Engineer: The surface our nanobody covers is a largely hydrophobic patch of helices and loops on a Fic-like C-terminal domain-containing protein.

Target: MIDEVTAVEGAPDVTDQVGTKQGLSKEQVDLLQTCVEEAPITRLMNVAGRSNRTKFRAAVLNPLLDSGLIEMTQPDSPRSPTQKYRLTALGKQILAKNKG

Starting nanobody: QVQLVESGGGLVQTGGSLRLSCAASGRTSSIQAVGWFRQAPGKEREFVSSILVKIGYPFYANSVKGRFTISRDNAKNTVYLQMNSLKAEDTAVYYCAARIRITYIVTDEKLYDYWGQGTQVTVSS

In silico complex, binder last:
């Protein structure tokens, strides 16, 4: 079901996330906006104002990855020095609802 | 692997409230989302609400938005569904379900890997 894979909240879009804008912190919104164009971890850390890579991965990056809001551009090479992160279809939809 | 146990169902009058709980055990760190689905007699099972447990982001079916609130307590590995302003049409067996796979579809029950046995909610006038 291709449309269901690309749909953030699913069709018939049984969720209305509009008007609350909660569920995401400002840090998470800023990071998702940064991932509109692919971004390396160093840029994400800079946007978040965080300098500890290990703690940033555990507390900030991995929750976004695990929740399916962002994805690696090189999933087969997770440790690649050129790894970048981008929004998924879900991430785009949640970010759009949060802007609006 | 992952076991889910619902509780909190029962009989309530129209306009009343109930809180359902979904307690998870086993390999709970792998859970990416917990959802609530319901099935009324003679009807297809339908999506009610879900939460991305790692970040706490909720989703709601339009029929329950504003009346139901999903929340999580990760320390207890438990997800709650607070149901307010209950209506007769909310009468159903409510199932919690856990999704291990990372997927972008929140409402498709086929993408939920583990299911509870269900708890009955009956709303009477």
């Amino acid at each position: 079901m291709i449309d269901e894979v690309t749909a953030v909240e699913g069709a018939p879009d049984v969720t209305d996330q509009v008007g609350t804008k909660q569920g995401l912190s400002k840090e998470q919104v800023d990071l998702l906006q940064t991932c509109v164009e692919e971004a390396p971890i160093t840029r994400l850390m800079n946007v978040a104002g965080r300098s500890n890579r290990t703690k940033f991965r555990a507390a900030v990056l991995n929750p976004l990855l695990d929740s399916g809001l962002i994805e690696m551009t090189q999933p087969d090479s997770p440790r690649s020095p050129t790894q970048k992160y981008r929004l998924t279809a879900l991430g785009k939809q949640i970010l759009a609802k949060n802007k609006g | 692997q992952v076991q889910l146990v619902e509780s909190g169902g029962g009989l309530v009058q129209t306009g009343g409230s109930l809180r359902l709980s979904c307690a998870a055990s086993g390999r709970t760190s792998s859970i990416q989302a917990v959802g609530w689905f319901r099935q009324a007699p003679g009807k297809e099972r339908e999506f009610v609400s879900s939460i991305l447990v790692k970040i706490g982001y909720p989703f709601y079916a339009n029929s329950v938005k504003g009346r139901f609130t999903i929340s999580r307590d990760n320390a207890k590995n438990t997800v709650y569904l607070q149901m307010n302003s209950l209506k007769a049409e909310d009468t159903a067996v409510y199932y919690c379900a856990a999704r291990i796979r990372i997927t972008y579809i929140v409402t498709d029950e086929k993408l939920y890997d583990y299911w509870g046995q269900g708890t009955q909610v009956t709303v009477s006038s």

Analyst: All structures and binding outcomes here are computed predictions, with no assay behind them. Numbering is sequential along each chain, and swapped residues are always the binder's.

Engineer: The first round is I55T. In CDR2, Ile55 rests against target Pro63, Ser67 and Leu69. Does the swap strengthen predicted binding?

Analyst: No, it weakens sharply, and no reliable pose emerges. Smaller, polar threonine probably covers this mostly nonpolar spot poorly.

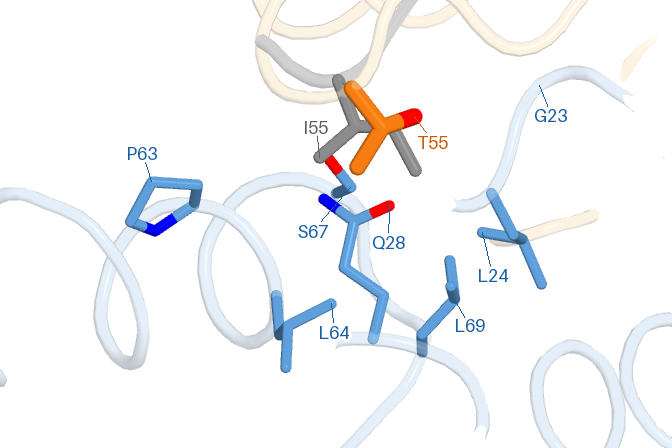
I55T overlaid on the earlier pose near target Pro63, Ser67 and Leu69, with the old side chain gray, the new orange and target residues blue. The close-ups each come from a single predicted structure, whose polar contacts are dashed; the text counts only contacts that most of the models share.

Engineer: In CDR3, Tyr104 touches target Gly68, Thr88 and Leu90 and hydrogen-bonds to Glu71, while Thr107 meets target Val14. Claim: Y104E+T107G beats the baseline. Agree or disagree?

Analyst: Agree, it is predicted to bind better and becomes the baseline. In a shifted pose, Glu104 lies against target Ala7, Ala89 and Leu90, and Gly107 grazes target Val8 and Pro12. Binder Ile102 gains target Ser67 and Gly68. The loop may settle more easily, though neither swap is isolated.

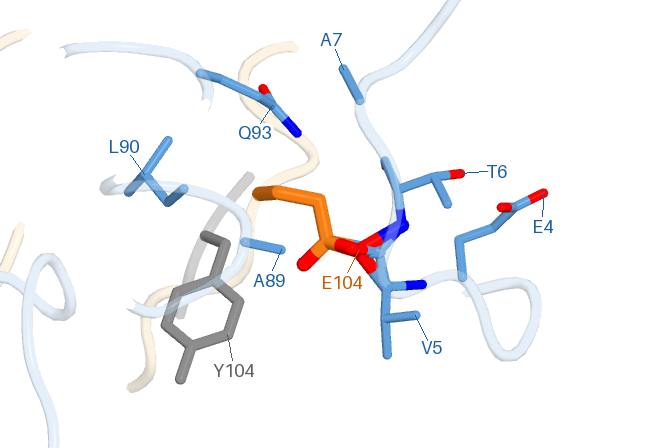
Y104E beside target Ala7, Ala89 and Leu90.

Engineer: Pro58 contacts target Gln22, Thr103 grazes target Leu90, and Leu111 has no regular partner. Does P58I+T103K+L111E retain, exceed or fall short of baseline binding?

Analyst: It falls short in the prediction, with no dependable pose to show which swap is responsible.

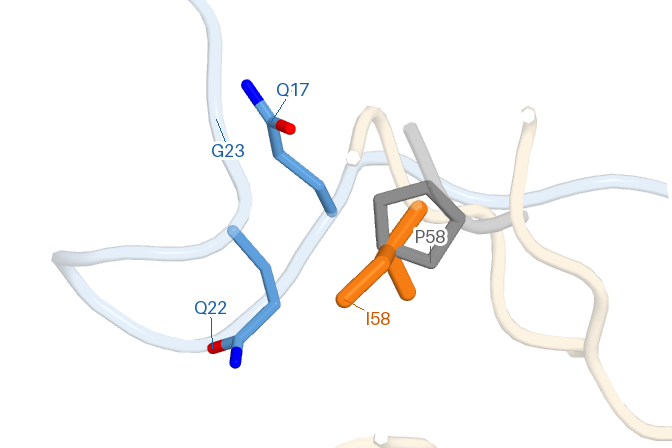
P58I near target Gln17, Gln22 and Gly23.

Engineer: Arg99 makes no lasting contact, and Thr103 still grazes target Leu90. Would you keep R99L+T103P or drop it?

Analyst: Keep it; predicted binding improves. Pro103 settles on target Ser67, and binder Phe59 gains target Leu90, although some CDR3 contacts go. Proline may brace the loop, but Leu99 could contribute without steadily touching the target.

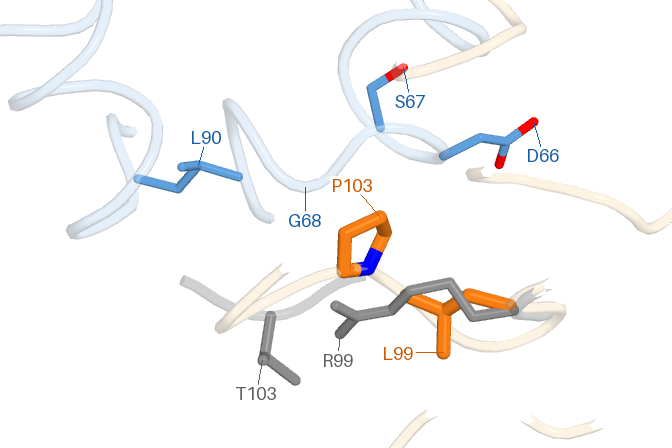
R99L+T103P in the new pose, with target Asp66, Ser67, Gly68 and Leu90.

Engineer: Pro103 now sits on target Ser67, while Ile105 lacks a steady partner. Does P103S+I105H bring stronger binding?

Analyst: No, modelled binding weakens greatly. Neither new residue holds a contact, and binder Lys54 loses its salt bridge to target Asp66. A looser CDR3 may disturb CDR2 as well.

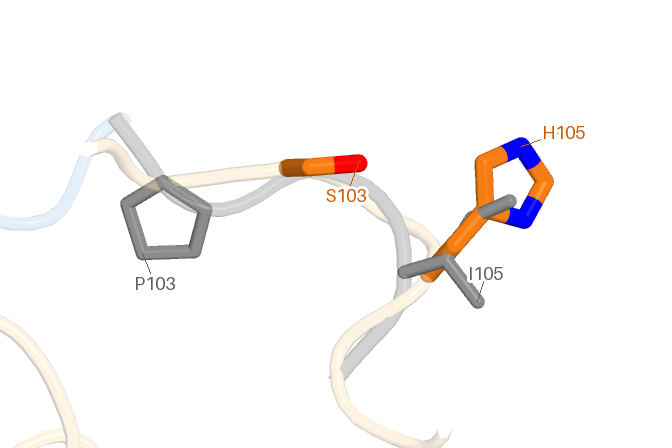
P103S+I105H, with no target residue close enough to draw.

Engineer: Tyr57 lies against target Gly23, Leu24 and Ile94 and hydrogen-bonds to Asn98; Gly107 brushes target Ile2 and Val5. Claim: Y57D+G107Q binds better.

Analyst: Disagree; it is predicted to bind far worse, without a trustworthy pose. Putting a charge where an aromatic ring covers hydrophobic residues is probably costly, though Gln107 may also hurt.

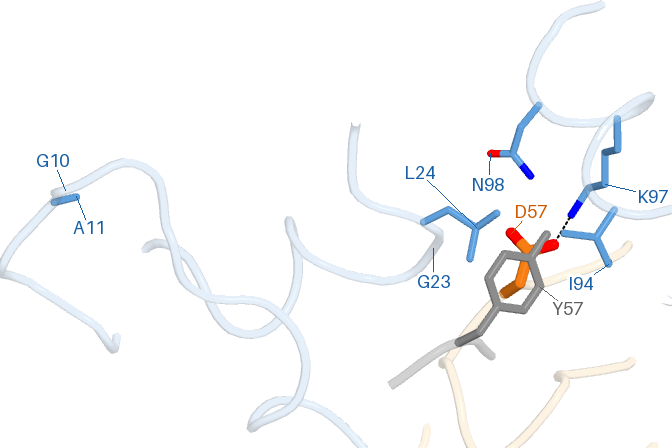
Y57D near target Gly23, Leu24, Ile94 and Asn98.

Engineer: Ile102 leans on target Asp66, and Ile105 remains unengaged. Does I102K+I105T retain, exceed or fall short of the baseline?

Analyst: Computed binding falls short. Lys102 only skims target Leu65 and Asp66, and Thr105 finds no partner. No salt bridge appears, so the added charge apparently fails to repay the lost packing.

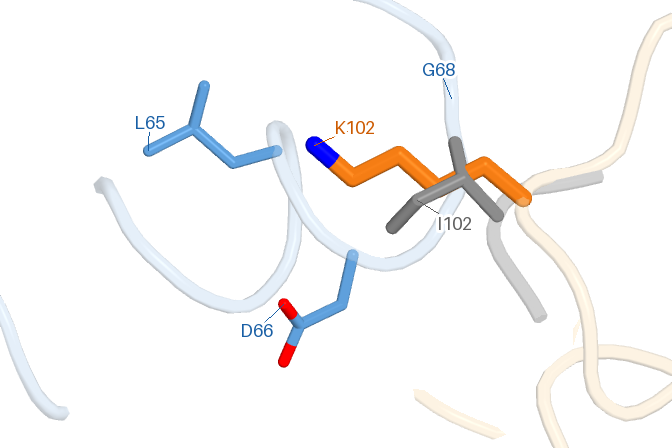
I102K beside target Leu65, Asp66 and Gly68.

Engineer: Gln32 in CDR1 touches target Asp66, and Pro103 touches target Ser67. Keep or drop Q32Y+P103D?

Analyst: Drop it; predicted binding suffers badly and the pose is uncertain. Tyrosine may crowd the site, or aspartate may loosen the loop and repel target Asp66.

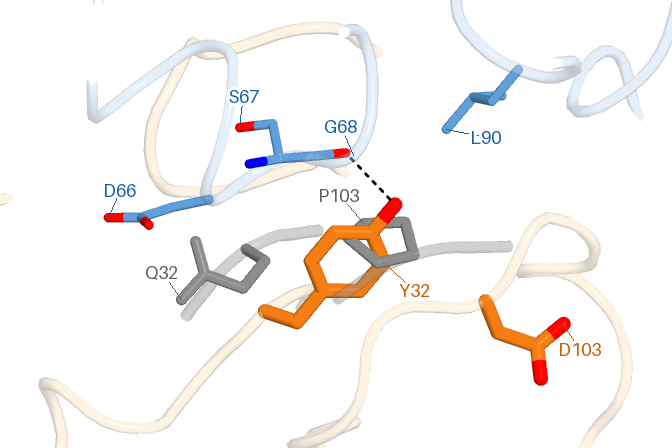
Q32Y+P103D near target Asp66 and Ser67.

Engineer: Ile105 still has no stable contact. Does I105Q alone strengthen binding?

Analyst: Yes, stronger binding is predicted, making this the baseline. The pose moves, but Gln105 has no stable contact either, so contacts don't explain the gain.

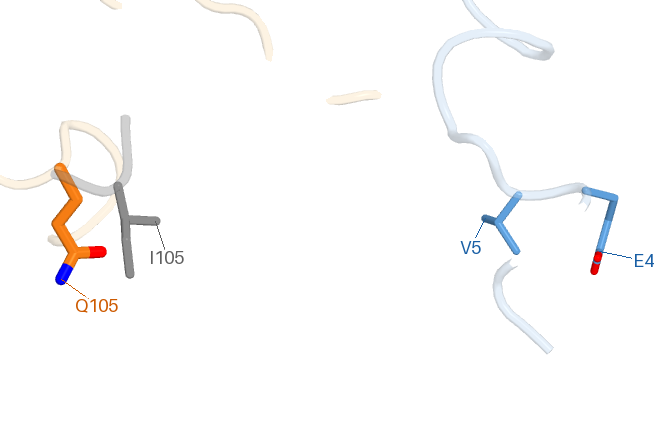
I105Q near target Glu4 and Val5.

Engineer: Gln32 meets target Asp66, Pro58 grazes target Gly23, and Ile102 now only brushes target Leu65, Asp66 and Gly68. Claim: Q32A+P58L+I102P is a better binder.

Analyst: Agree, modelled binding improves, and all three carry forward. Pro102 presses on target Asp66, which Ala32 just reaches, and Leu58 grazes target Lys21. Binder Phe47 gains target Pro12, while binder Phe59 leaves target Leu90. Adjacent prolines may fix a useful loop shape, but the credit belongs to the set.

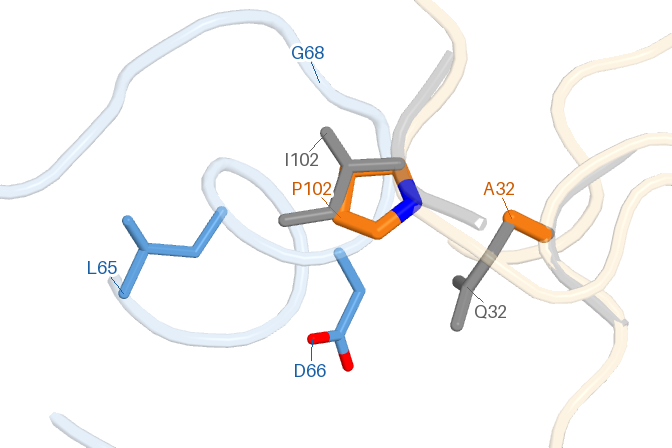
Q32A+I102P in the new pose, with target Leu65, Asp66 and Gly68.

Engineer: Pro102 rests on target Asp66, and Val106 on target Pro12. Does P102L+V106Y match, exceed or fall short of the baseline?

Analyst: It is predicted to fall far short, with no convincing pose. Lost rigidity or excess bulk could be responsible.

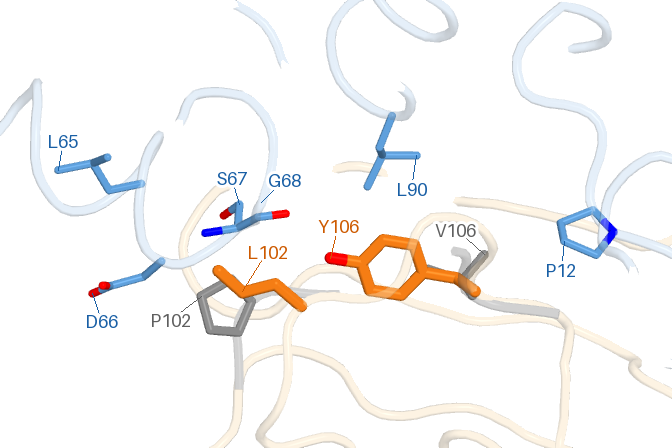
P102L+V106Y overlaid on the earlier pose, near target Pro12 and Asp66.

Engineer: Tyr57 covers target Gly23, Leu24 and Ile94; Lys110 has no consistent contact. Would you keep Y57V+K110H?

Analyst: Drop it; computed binding suffers heavily. Val57 reaches only target Leu24, and His110 stays unengaged. Hydrophobicity without the ring's reach seems insufficient, although the swaps aren't separated.

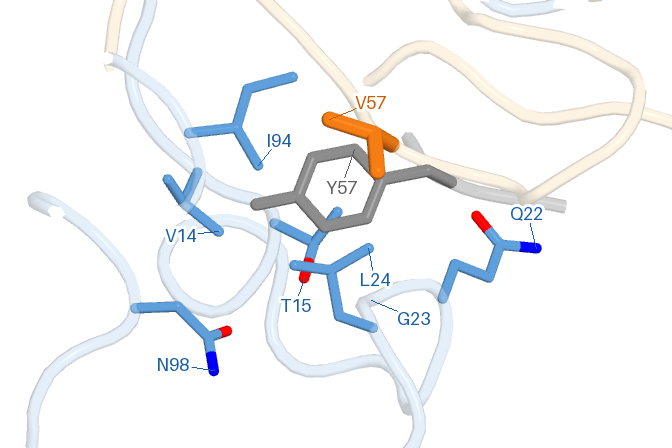
Y57V near target Gly23, Leu24 and Ile94.

Engineer: Pro103 contacts target Ser67, and Gln105 brushes target Val5. Does P103R+Q105T give stronger binding?

Analyst: No, predicted binding is much weaker. Arg103 merely skims target Gly68 and Leu90, and Thr105 holds nothing. A long, flexible side chain probably cannot reproduce proline's compact fit.

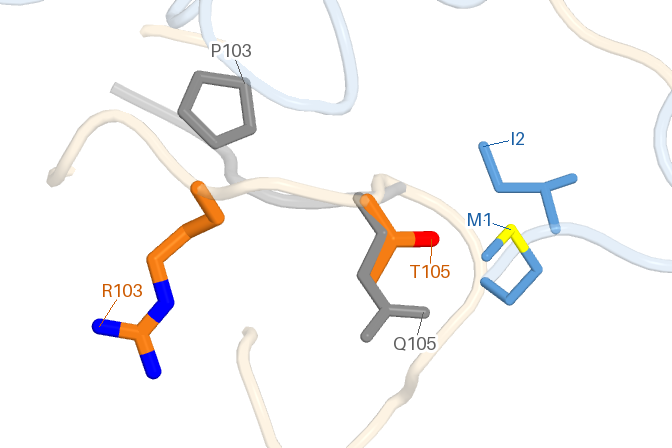
P103R+Q105T in the new pose, with target Met1 and Ile2.

Engineer: P103S+Q105P starts from those same contacts and moves the proline along the loop. Claim: it binds better.

Analyst: Disagree; it is expected to bind far worse. Ser103 grazes target Leu90 and Pro105 has no steady partner. Binder Tyr57 gains a hydrogen bond to target Asn98, which doesn't compensate. Proline's exact placement seems to matter.

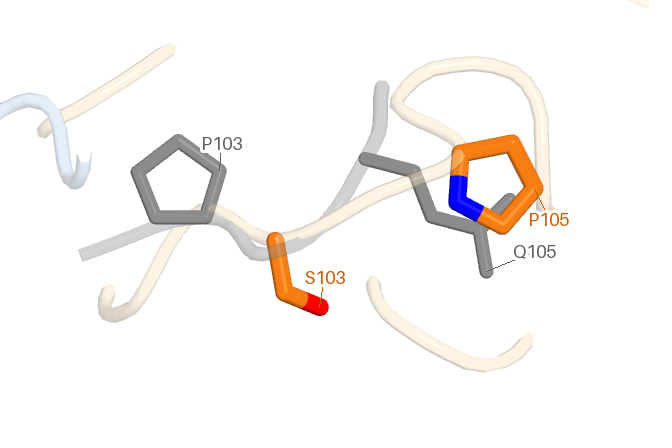
P103S+Q105P, with no target residue within drawing range.

Engineer: Ile100 has no regular target contact. Does I100V retain, exceed or fall short of baseline binding?

Analyst: It roughly retains it in the prediction, so the baseline stands. Val100 is likewise unengaged, which may explain the tolerance, though binder Phe47 slips off target Pro12.

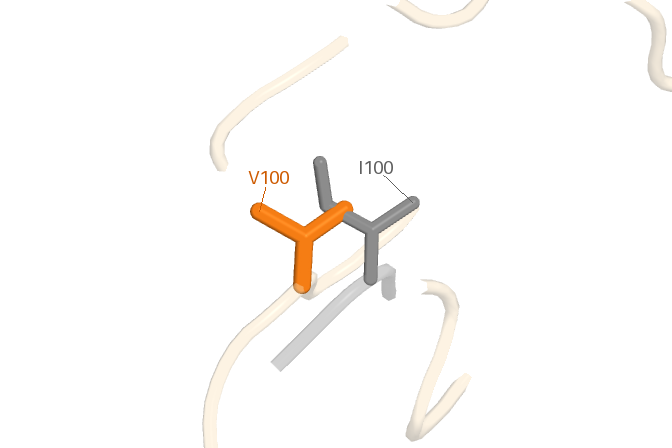
I100V, with no target residue near enough to show.

Engineer: Leu58 grazes target Lys21, Ile100 lacks a partner, and Pro103 meets target Ser67. Keep or drop L58P+I100V+P103S?

Analyst: Drop it; modelled binding suffers. Pro58 brushes target Gln22, Ser103 brushes target Leu90, and binder Pro102 slides from target Asp66 to Ser67 and Gly68. Since I100V alone is about neutral, suspicion falls on the other two.

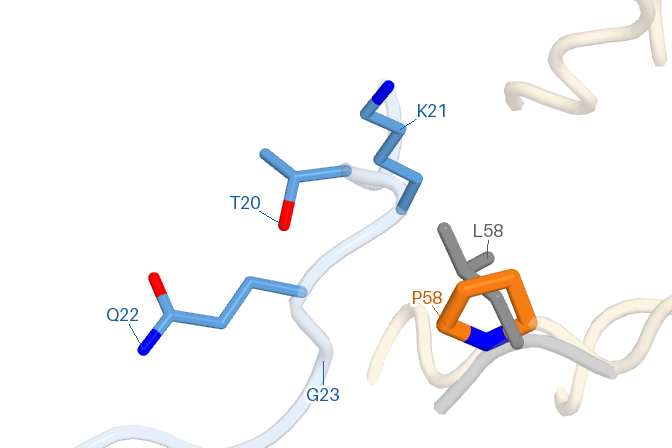
L58P in the new pose, near target Lys21 and Gln22.

Engineer: Phe59 covers target Pro12 and Val14, Val106 also meets that proline, and Gly107 skims target Val5 and Pro12. Does F59Y+V106A+G107P strengthen binding?

Analyst: No, predicted binding drops steeply, leaving no reliable pose. An added hydroxyl, a shorter side chain and a constrained backbone could each upset this nonpolar cluster.

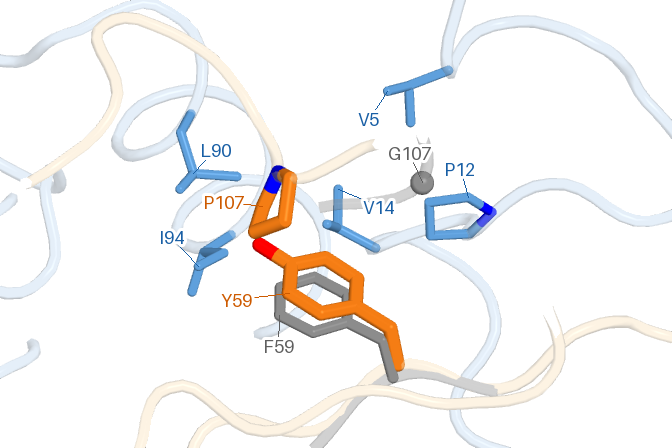
F59Y+G107P overlaid on the earlier pose, near target Val5, Pro12 and Val14.

Engineer: Pro103 sits on target Ser67, and Val106 on target Pro12. Claim: P103A+V106P beats the baseline.

Analyst: Disagree; computed binding is far worse. Ala103 grazes target Leu90, Pro106 moves onto that leucine, and binder Phe47 loses target Pro12. The loop probably changes shape, and the new contacts don't make up for it.

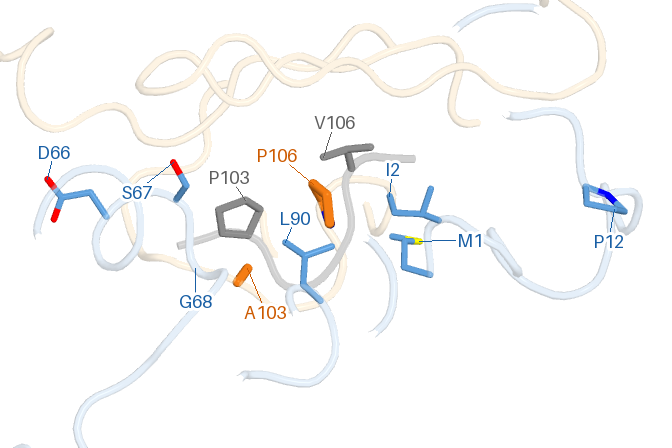
P103A+V106P with target Pro12, Ser67 and Leu90.

Engineer: Which design is best overall?

Analyst: The one carrying Q32A+P58L+R99L+I102P+T103P+Y104E+I105Q+T107G. It is predicted to bind far better than the start, with a confidently modelled interface.

Final nanobody: QVQLVESGGGLVQTGGSLRLSCAASGRTSSIAAVGWFRQAPGKEREFVSSILVKIGYLFYANSVKGRFTISRDNAKNTVYLQMNSLKAEDTAVYYCAALIRPPEQVGDEKLYDYWGQGTQVTVSS

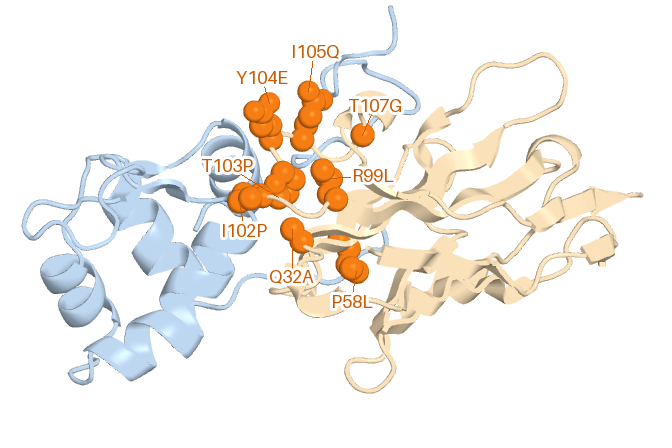
The final complex, with the target pale blue, the binder pale orange and side chains that differ from the start as orange spheres.

Engineer: So what does this target want from a binder?

Analyst: In CDR2, the predictions favor hydrophobic Ile55 against target Pro63, Ser67 and Leu69, and a large aromatic, Tyr57, across target Gly23, Leu24 and Ile94. Binder Lys54, never swapped, supplies a salt bridge to target Asp66. The binder's nonpolar Phe47, Phe59 and Val106 gather around target Pro12.

In CDR3, they favor Pro102 and Pro103 against target Asp66 and Ser67, with glutamine at 105 and glycine at 107. They argue against shrinking binder residues 55 or 57, disturbing the cluster around target Pro12, or replacing Pro103, whose loss accompanies a setback every time. Most swaps come in groups, so the firmest single-position preferences are isoleucine over threonine at 55 and glutamine over isoleucine at 105.